The target is a GAF domain-containing protein from Pseudomonadota.

Target sequence: MPQNEAERIQVLHSLLMLDTPAETRFDNLTRVAATFFRVPIALVTLVDSRRQWFKSACGVPMGETPREVSFCGHAILQDDVMVVEDALDDQRFFDNPYVTGAPGVRFYAGAPLKVGTGAAVGTLCLIDCQPRRLQSFELEMLADLAKLVAVELQRAAPLQTGEAQRAP

Starting minibinder sequence: MKEVIKLEYQLYAIVQRMNDAAFELEKLEKKIKKDPKNKEYRKRFNEAMILLKELFLEFRAKFKEYREEVKKYEKKRRN

A model of the two together, with the target as the first chain:
Amino acid sequence: MPQNEAERIQVLHSLLMLDTPAETRFDNLTRVAATFFRVPIALVTLVDSRRQWFKSACGVPMGETPREVSFCGHAILQDDVMVVEDALDDQRFFDNPYVTGAPGVRFYAGAPLKVGTGAAVGTLCLIDCQPRRLQSFELEMLADLAKLVAVELQRAAPLQTGEAQRAP
Amino acid sequence: MKEVIKLEYQLYAIVQRMNDAAFELEKLEKKIKKDPKNKEYRKRFNEAMILLKELFLEFRAKFKEYREEVKKYEKKRRN
């Protein structure tokens, strides 16, 4: 597991993405994720020192939540996609306020967003209010989408789609 | 570097097509909710889901090419 939280936070802050307006390049990826995986909620989250901030949110309002109650705060501690098939059966989350109260979270899958030399600054995640299992190809898809999100986080401005269409 | 950028543009073209399919599915879901016995809406929904899955396979193949090209570029930069 990454042990240098201070370094992780420095990398996150260097991206200059916290507290910025919503951007289509991320919203397209959360929409694709929500639709392909058939979940009501997909997020691009950035995990700051005390909060989880939403760079993109599909199915819920933009905003933030405290880090200590976030699923993503746990997901960034591992290299692979973290899957919680049913939060009511998980010792970390069974009494979580988003599980016992609204929206009634049951399923979570979070793929870490690795930037720079491997700092996990946040997640691309899926949330459902029903228990769920993911097949291996679904895990691979989520991980690949997360890698693309990580590429965009490291880019100061989005690629120009008009220029892409005209380029050889 | 030029190849990496070209592959990125190709990836985002695929993502845009996936996003278009996702919008179509969203619209069809609303129509099915209002008229759940309409076989035409369900047929169109199934067709759009098939397209989205095909685009997913195309995305995965292109992303593999992208990753390999990025590795080559990073190697050249360090040497």
């Amino acid at each position: 597991m990454p042990q240098n939280e201070a370094e992780r936070i420095q990398v996150l802050h260097s991206l200059l993405m916290l507290d910025t307006p919503a951007e289509t390049r991320f919203d397209n990826l959360t929409r694709v994720a929500a639709t392909f995986f058939r979940v009501p909620i997909a997020l691009v989250t950035l995990v700051d020192s005390r909060r989880q901030w939403f760079k993109s949110a599909c199915g819920v309002p933009m905003g933030e939540t405290p880090r200590e109650v976030s699923f993503c705060g746990h997901a960034i501690l591992q290299d692979d996609v973290m899957v919680v098939e049913d939060a009511l059966d998980d010792q970390r989350f069974f009494d979580n306020p988003y599980v016992t109260g609204a929206p009634g979270v049951r399923f979570y899958a979070g793929a870490p967003l690795k930037v720079g030399t491997g700092a996990a600054v946040g997640t691309l995640c899926l949330i459902d209010c029903q228990p769920r299992r993911l097949q291996s190809f679904e895990l691979e898809m989520l991980a690949d989408l997360a890698k693309l999100v990580a590429v965009e986080l490291q880019r100061a401005a989005p690629l120009q789609t008009g220029e892409a269409q005209r380029a050889p | 570097m030029k190849e990496v950028i070209k592959l990125e543009y190709q990836l985002y073209a695929i993502v845009q097509r996936m996003n278009d399919a996702a919008f179509e599915l969203e619209k069809l879901e609303k129509k099915i909710k209002k008229d759940p016995k309409n076989k035409e809406y369900r047929k169109r929904f199934n067709e759009a889901m098939i397209l989205l899955k095909e685009l997913f396979l195309e995305f995965r193949a292109k992303f593999k090419e992208y990753r390999e090209e990025v590795k080559k570029y990073e190697k050249k930069r360090r040497n």

Every structure and outcome here comes from computation, with no affinity measured.

If E26Q and K53F were the only differences from the starting binder, would binding remain the same?

Prediction: No, it would increase greatly. In the binder's first helix, Gln26 reaches target Arg31, where glutamate had no steady contact. In its second, Lys53 only grazed target Phe36, whereas Phe53 nestles against Phe36 and Met141, plausibly a better match for these hydrophobic residues. Both replacements enter the running best.

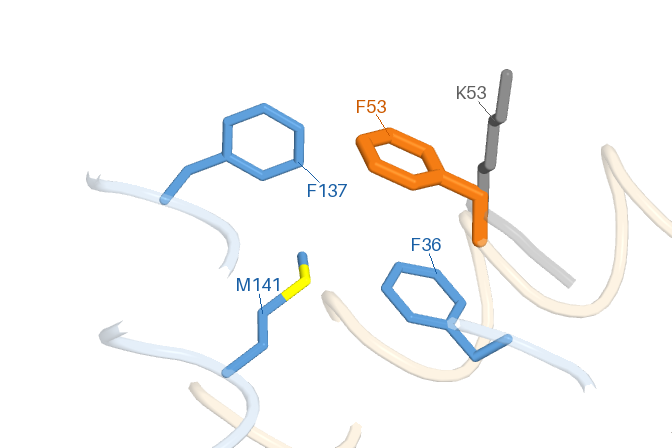
K53F beside target Phe36, Phe137 and Met141, with the old side chain gray, the new one orange and target residues blue. Each close-up shows one of several predicted models, with close polar atoms joined by dashes; a bond that most other predictions lack is treated as absent in the text.

Rate V15A with L57K: helps, hurts, or neutral?

Prediction: Hurts badly. Binder Val15 brushes target Leu29 and Leu148, while alanine brushes only Leu148. Lys57 gives up leucine's faint touch on target Met141. Such small changes hardly explain the drop, though lost contacts elsewhere suggest a looser fit.

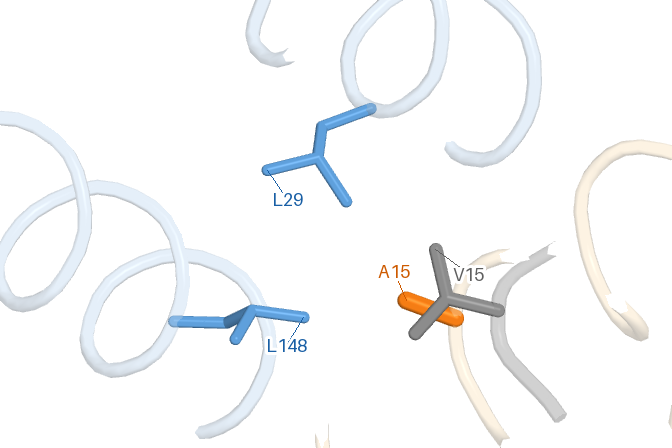
V15A near target Leu29 and Leu148.

Where does the candidate with L52Y and R60H land relative to the running best?

Prediction: Far below it, with no reliable binding arrangement. In the second helix, Leu52 had rested against target Phe36, and Arg60 had formed salt bridges with target Glu140 and Asp144. Tyrosine may be too bulky, and histidine is shorter and mostly uncharged, but neither can be singled out.

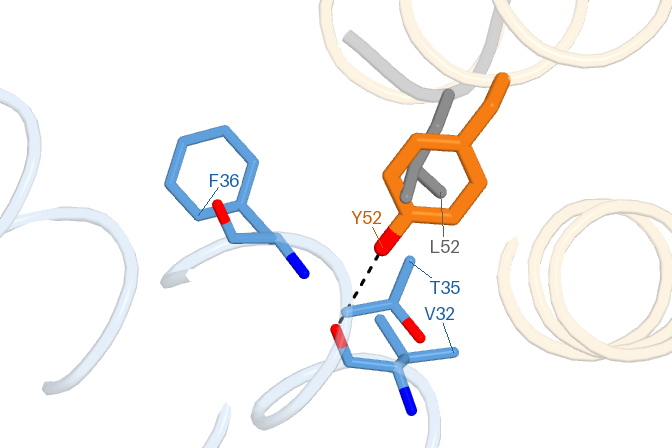
L52Y near target Val32, Thr35 and Phe36.

Would binding remain the same with E8R and Q26A?

Prediction: No, it would decrease sharply. Binder Glu8 forms a salt bridge with target Arg155, so arginine here sets positive against positive, despite touching Leu159. Ala26 also lets go of target Arg31. Either change could be costly.

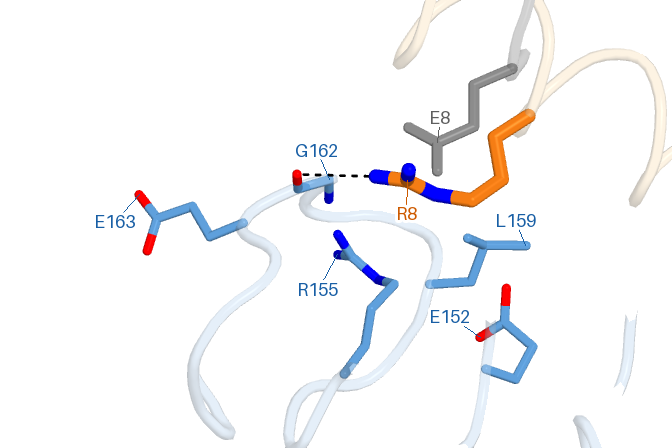
E8R near target Glu152, Arg155 and Leu159.

Does Y12R with R60K help, hurt, or make no difference?

Prediction: It hurts. Binder Tyr12 lies against target Leu148 and hydrogen-bonds to Glu152. Arginine makes a salt bridge to Glu152 but leaves Leu148 and approaches the like-charged Arg155. Binder Lys60 keeps the bridge to Glu140 and loses Asp144, perhaps because its smaller charged tip spans less.

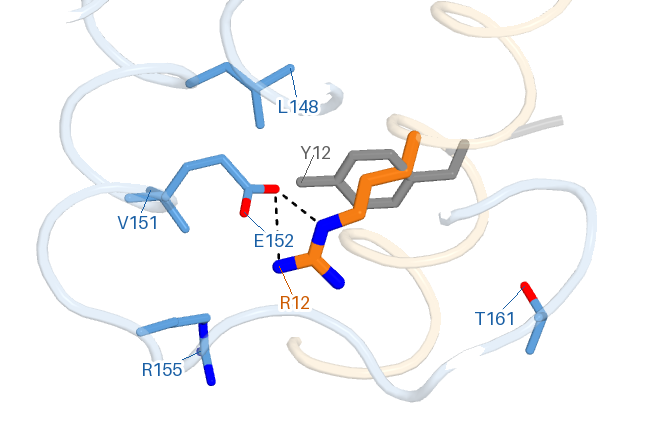
Y12R near target Leu148, Glu152 and Arg155.

Where do Y12N and F53L put a candidate relative to the running best?

Prediction: On par. Binder Asn12 loses tyrosine's hydrogen bond and only skims target Glu152 and Gln160. Leu53 retains target Phe36 but not Met141. Apparently neither aromatic ring is essential, and the running best stays.

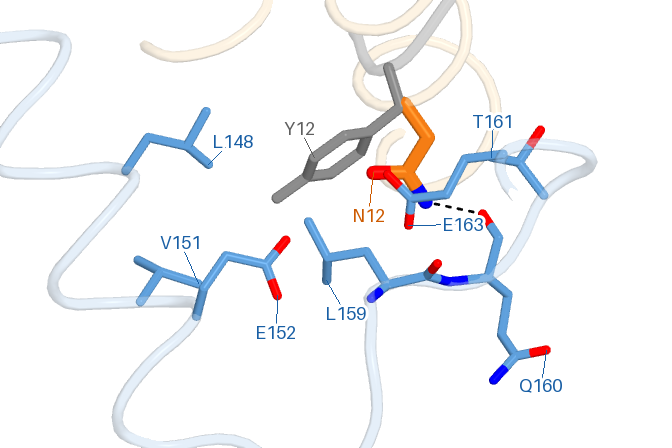
Y12N near target Leu148, Glu152 and Gln160.

If M18L and R60Y were the only differences, would binding remain the same?

Prediction: No, it would fall steeply. In the first helix, Leu18 meets target Val32 just as methionine does. Binder Tyr60 still touches target Met141, but trades the salt bridges with Glu140 and Asp144 for a hydrogen bond to Glu140. Losing charge beside these acids is the likelier cause.

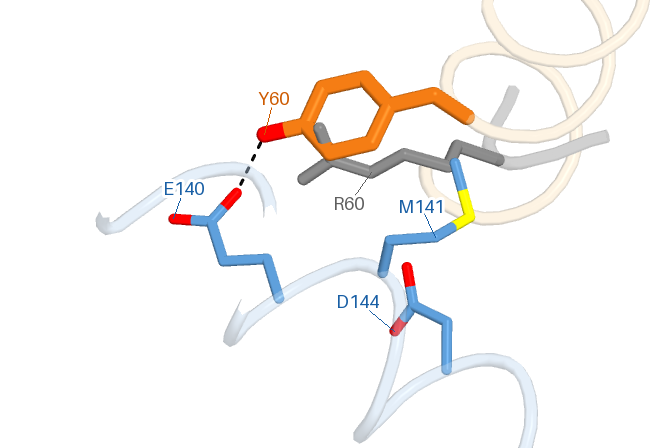
R60Y near target Glu140, Met141 and Asp144.

Rate Y12R with L55I: helps, hurts, or neutral?

Prediction: Neutral, so neither is kept. Binder Arg12 gives up tyrosine's contacts and sits near target Arg155, while position 55 has no steady target contact with either side chain. This tolerance points to R60K as the trouble in the earlier Y12R candidate.

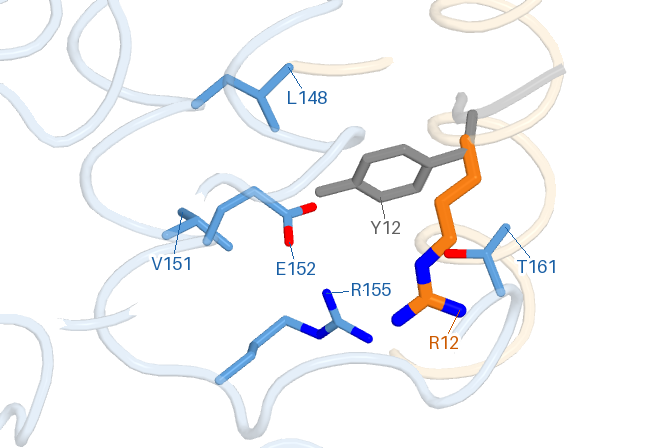
Y12R beside target Leu148, Val151, Glu152 and Arg155.

Where does the candidate with Y12W, E29Q and F53Y land?

Prediction: Below the running best. Binder Trp12 preserves the hydrogen bond to target Glu152 and adds Leu29 and Leu159. However, neutral Gln29 in the first helix loses glutamate's salt bridge to target Arg38, and the more polar Tyr53 slips off Met141. These losses may outweigh the larger ring's reach.

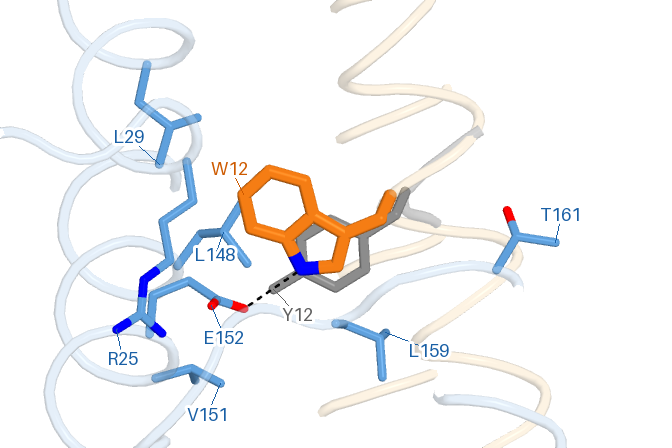
Y12W near target Leu29, Leu148, Glu152 and Leu159.

Would binding remain the same with I5E and M49Y?

Prediction: No, it would increase. Binder position 5 makes no steady target contact before or after. In the second helix, Tyr49 keeps methionine's contact with target Arg38, adds Phe36 and hydrogen-bonds to that residue's backbone. Tyrosine's ring and hydroxyl are the likelier source of the gain, and both replacements join the running best.

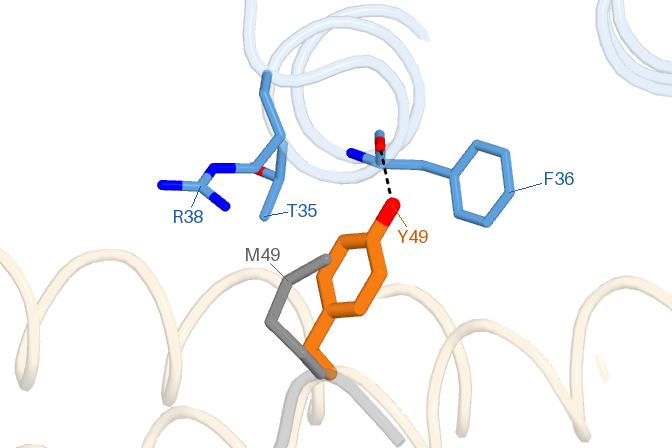
M49Y near target Thr35, Phe36 and Arg38.

Is A22L with R60Q helpful, harmful, or neutral?

Prediction: Very harmful. In the first helix, Ala22 fits against target Arg31, Val32 and Thr35. With leucine, Val32 is lost and the binder shifts, suggesting crowding. Uncharged Gln60 keeps target Met141 but abandons Glu140 and Asp144, and binder Tyr49 comes away from Phe36.

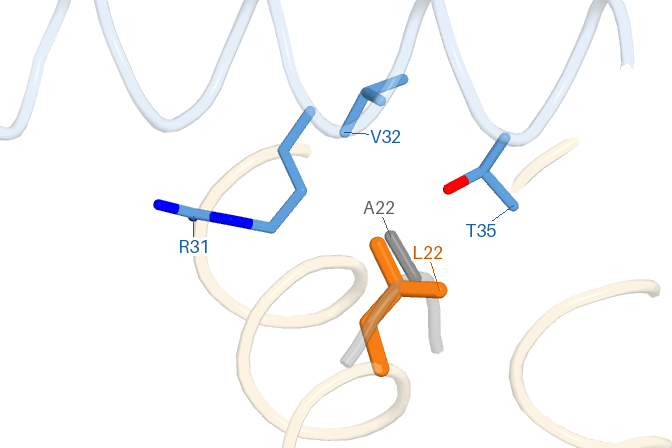
A22L near target Arg31, Val32 and Thr35.

How does a candidate with Y12R and F56L compare with the running best?

Prediction: On par, and it is not kept. Binder Arg12 offers target Glu152 a salt bridge in place of a hydrogen bond, again near Arg155. Leu56 retains phenylalanine's contacts with target Phe36 and Met141, though not Leu145, so a smaller hydrophobic residue seems sufficient.

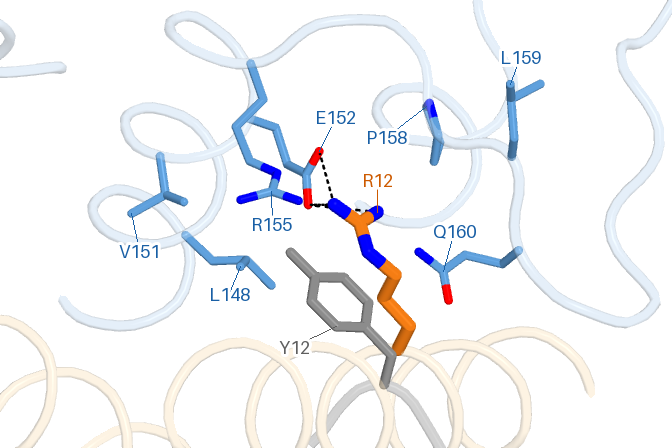
Y12R near target Glu152, Arg155 and Pro158.

If L52K and F59K were the only differences, would binding remain the same?

Prediction: No, it would drop greatly, leaving no dependable model of the complex. Binder Leu52 had covered target Phe36, and Phe59 had lain across Asp144, Leu145 and Leu148. Both lysines probably bring charge into a largely hydrophobic region where burying it is expensive.

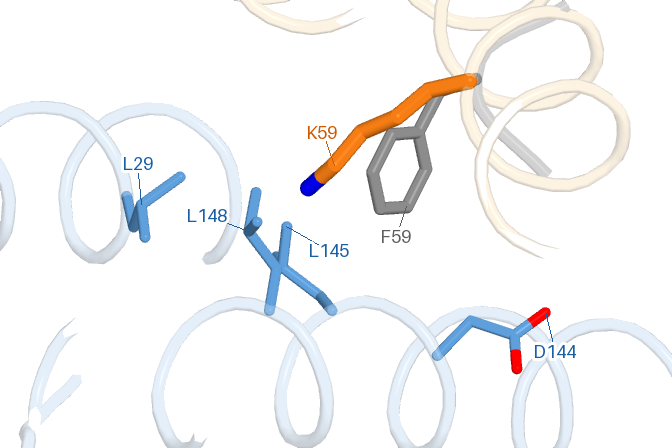
F59K, laid onto the earlier design's pose, near target Asp144, Leu145 and Leu148.

Rate A22V with R60K: helps, hurts, or neutral?

Prediction: Hurts badly. Binder Val22 touches the same target residues as alanine, and Lys60 bridges Glu140 and Asp144 but leaves Met141. The contacts explain little of the drop. Branched valine may fit poorly, or arginine may supply more than charge.

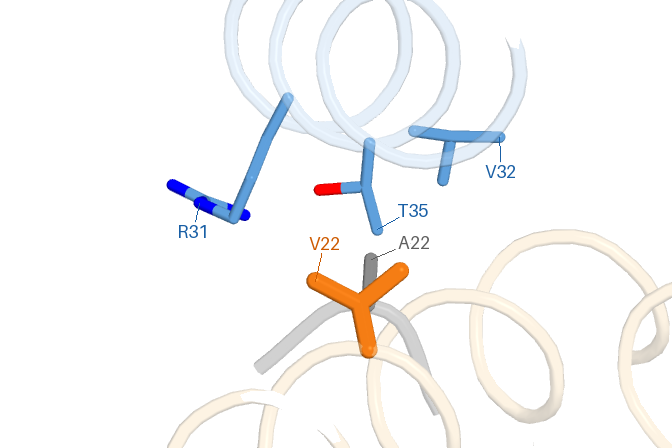
A22V near target Arg31, Val32 and Thr35.

Where does the candidate with D20M and L57F land?

Prediction: Below the running best. Binder position 20 has no steady target contact as aspartate or methionine. Phe57 loses leucine's contact with target Met141, and binder Tyr12 leaves Leu148 and Glu152. The added hydrophobic bulk finds no partner, though the cause of the decline is uncertain.

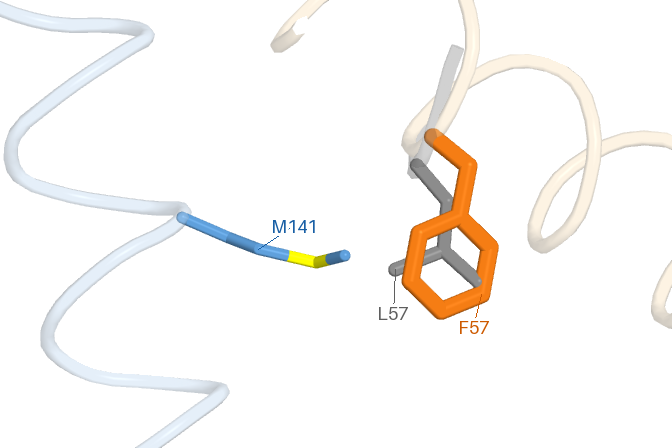
L57F near target Met141.

Would binding remain the same with A22V and F59Y?

Prediction: No, it would decrease greatly. Binder Val22 again keeps alanine's contacts. Tyr59 hydrogen-bonds to the backbone of target Asp144 but loses Leu145. The hydroxyl may be unwelcome here, yet A22V recurring in a large decline also casts suspicion on valine.

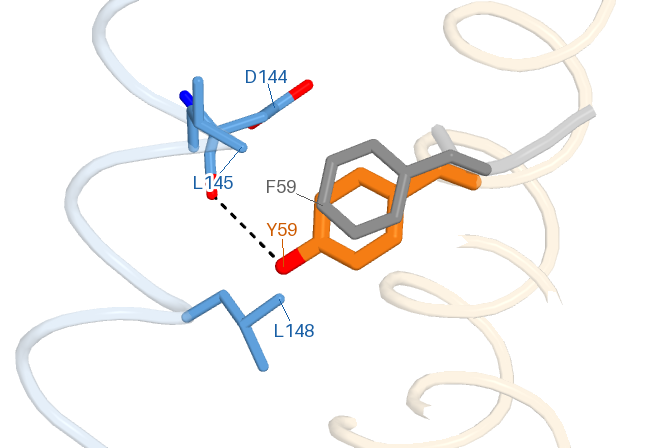
F59Y near target Asp144, Leu145 and Leu148.

Do E8Y, N19D and F23I together help, hurt, or make no difference?

Prediction: They help. In the first helix, Tyr8 exchanges a salt bridge with target Arg155 for hydrogen bonds to Glu152 and Arg155, also touching Pro158. Binder Glu5 now bridges Arg155, while Tyr12 leaves Glu152. Asp19 turns asparagine's hydrogen bond with target Arg31 into salt bridges with Arg31 and Arg166, and Ile23 keeps phenylalanine's contact with Arg31. Better charge matching may contribute, but the credit cannot be divided, and all three are kept.

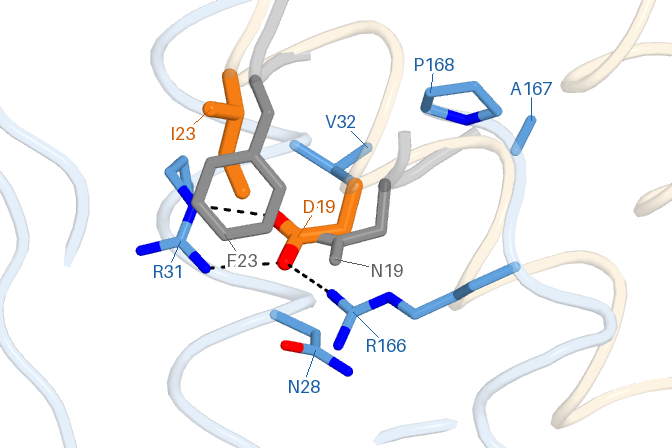
N19D and F23I near target Asn28, Arg31 and Arg166.

That candidate is the overall best, carrying I5E, E8Y, N19D, F23I, E26Q, M49Y and K53F. Its interface is confidently modelled, and it is predicted to bind far better than the start.

Final sequence: MKEVEKLYYQLYAIVQRMDDAAIELQKLEKKIKKDPKNKEYRKRFNEAYILLFELFLEFRAKFKEYREEVKKYEKKRRN

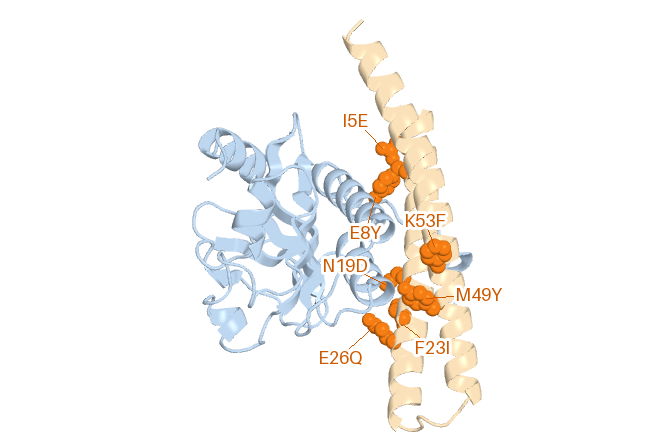
The final complex, with the target pale blue, the binder pale orange and side chains that differ from the start as orange spheres.

The predictions favor a hydrophobic second helix, with Leu52, Phe59, and phenylalanine or leucine at 53 and 56 covering target Phe36, Met141, Leu145 and Leu148. Binder Tyr49 adds a backbone hydrogen bond, and Arg60 pairs with target Glu140 and Asp144. In the first helix, they favor small Ala22, Val15 near target Leu29, Gln26 beside target Arg31, and acids at 5, 19 and 20 facing target arginines. Tyr8 suits target Glu152 and Arg155, while binder position 12 is forgiving.

Since replacements always came in combination, the cautions are inferences. The predictions argue against replacing binder Arg60, enlarging Ala22, putting lysine or tyrosine at 52 or 59, or pointing a positive charge from position 8 at target Arg155.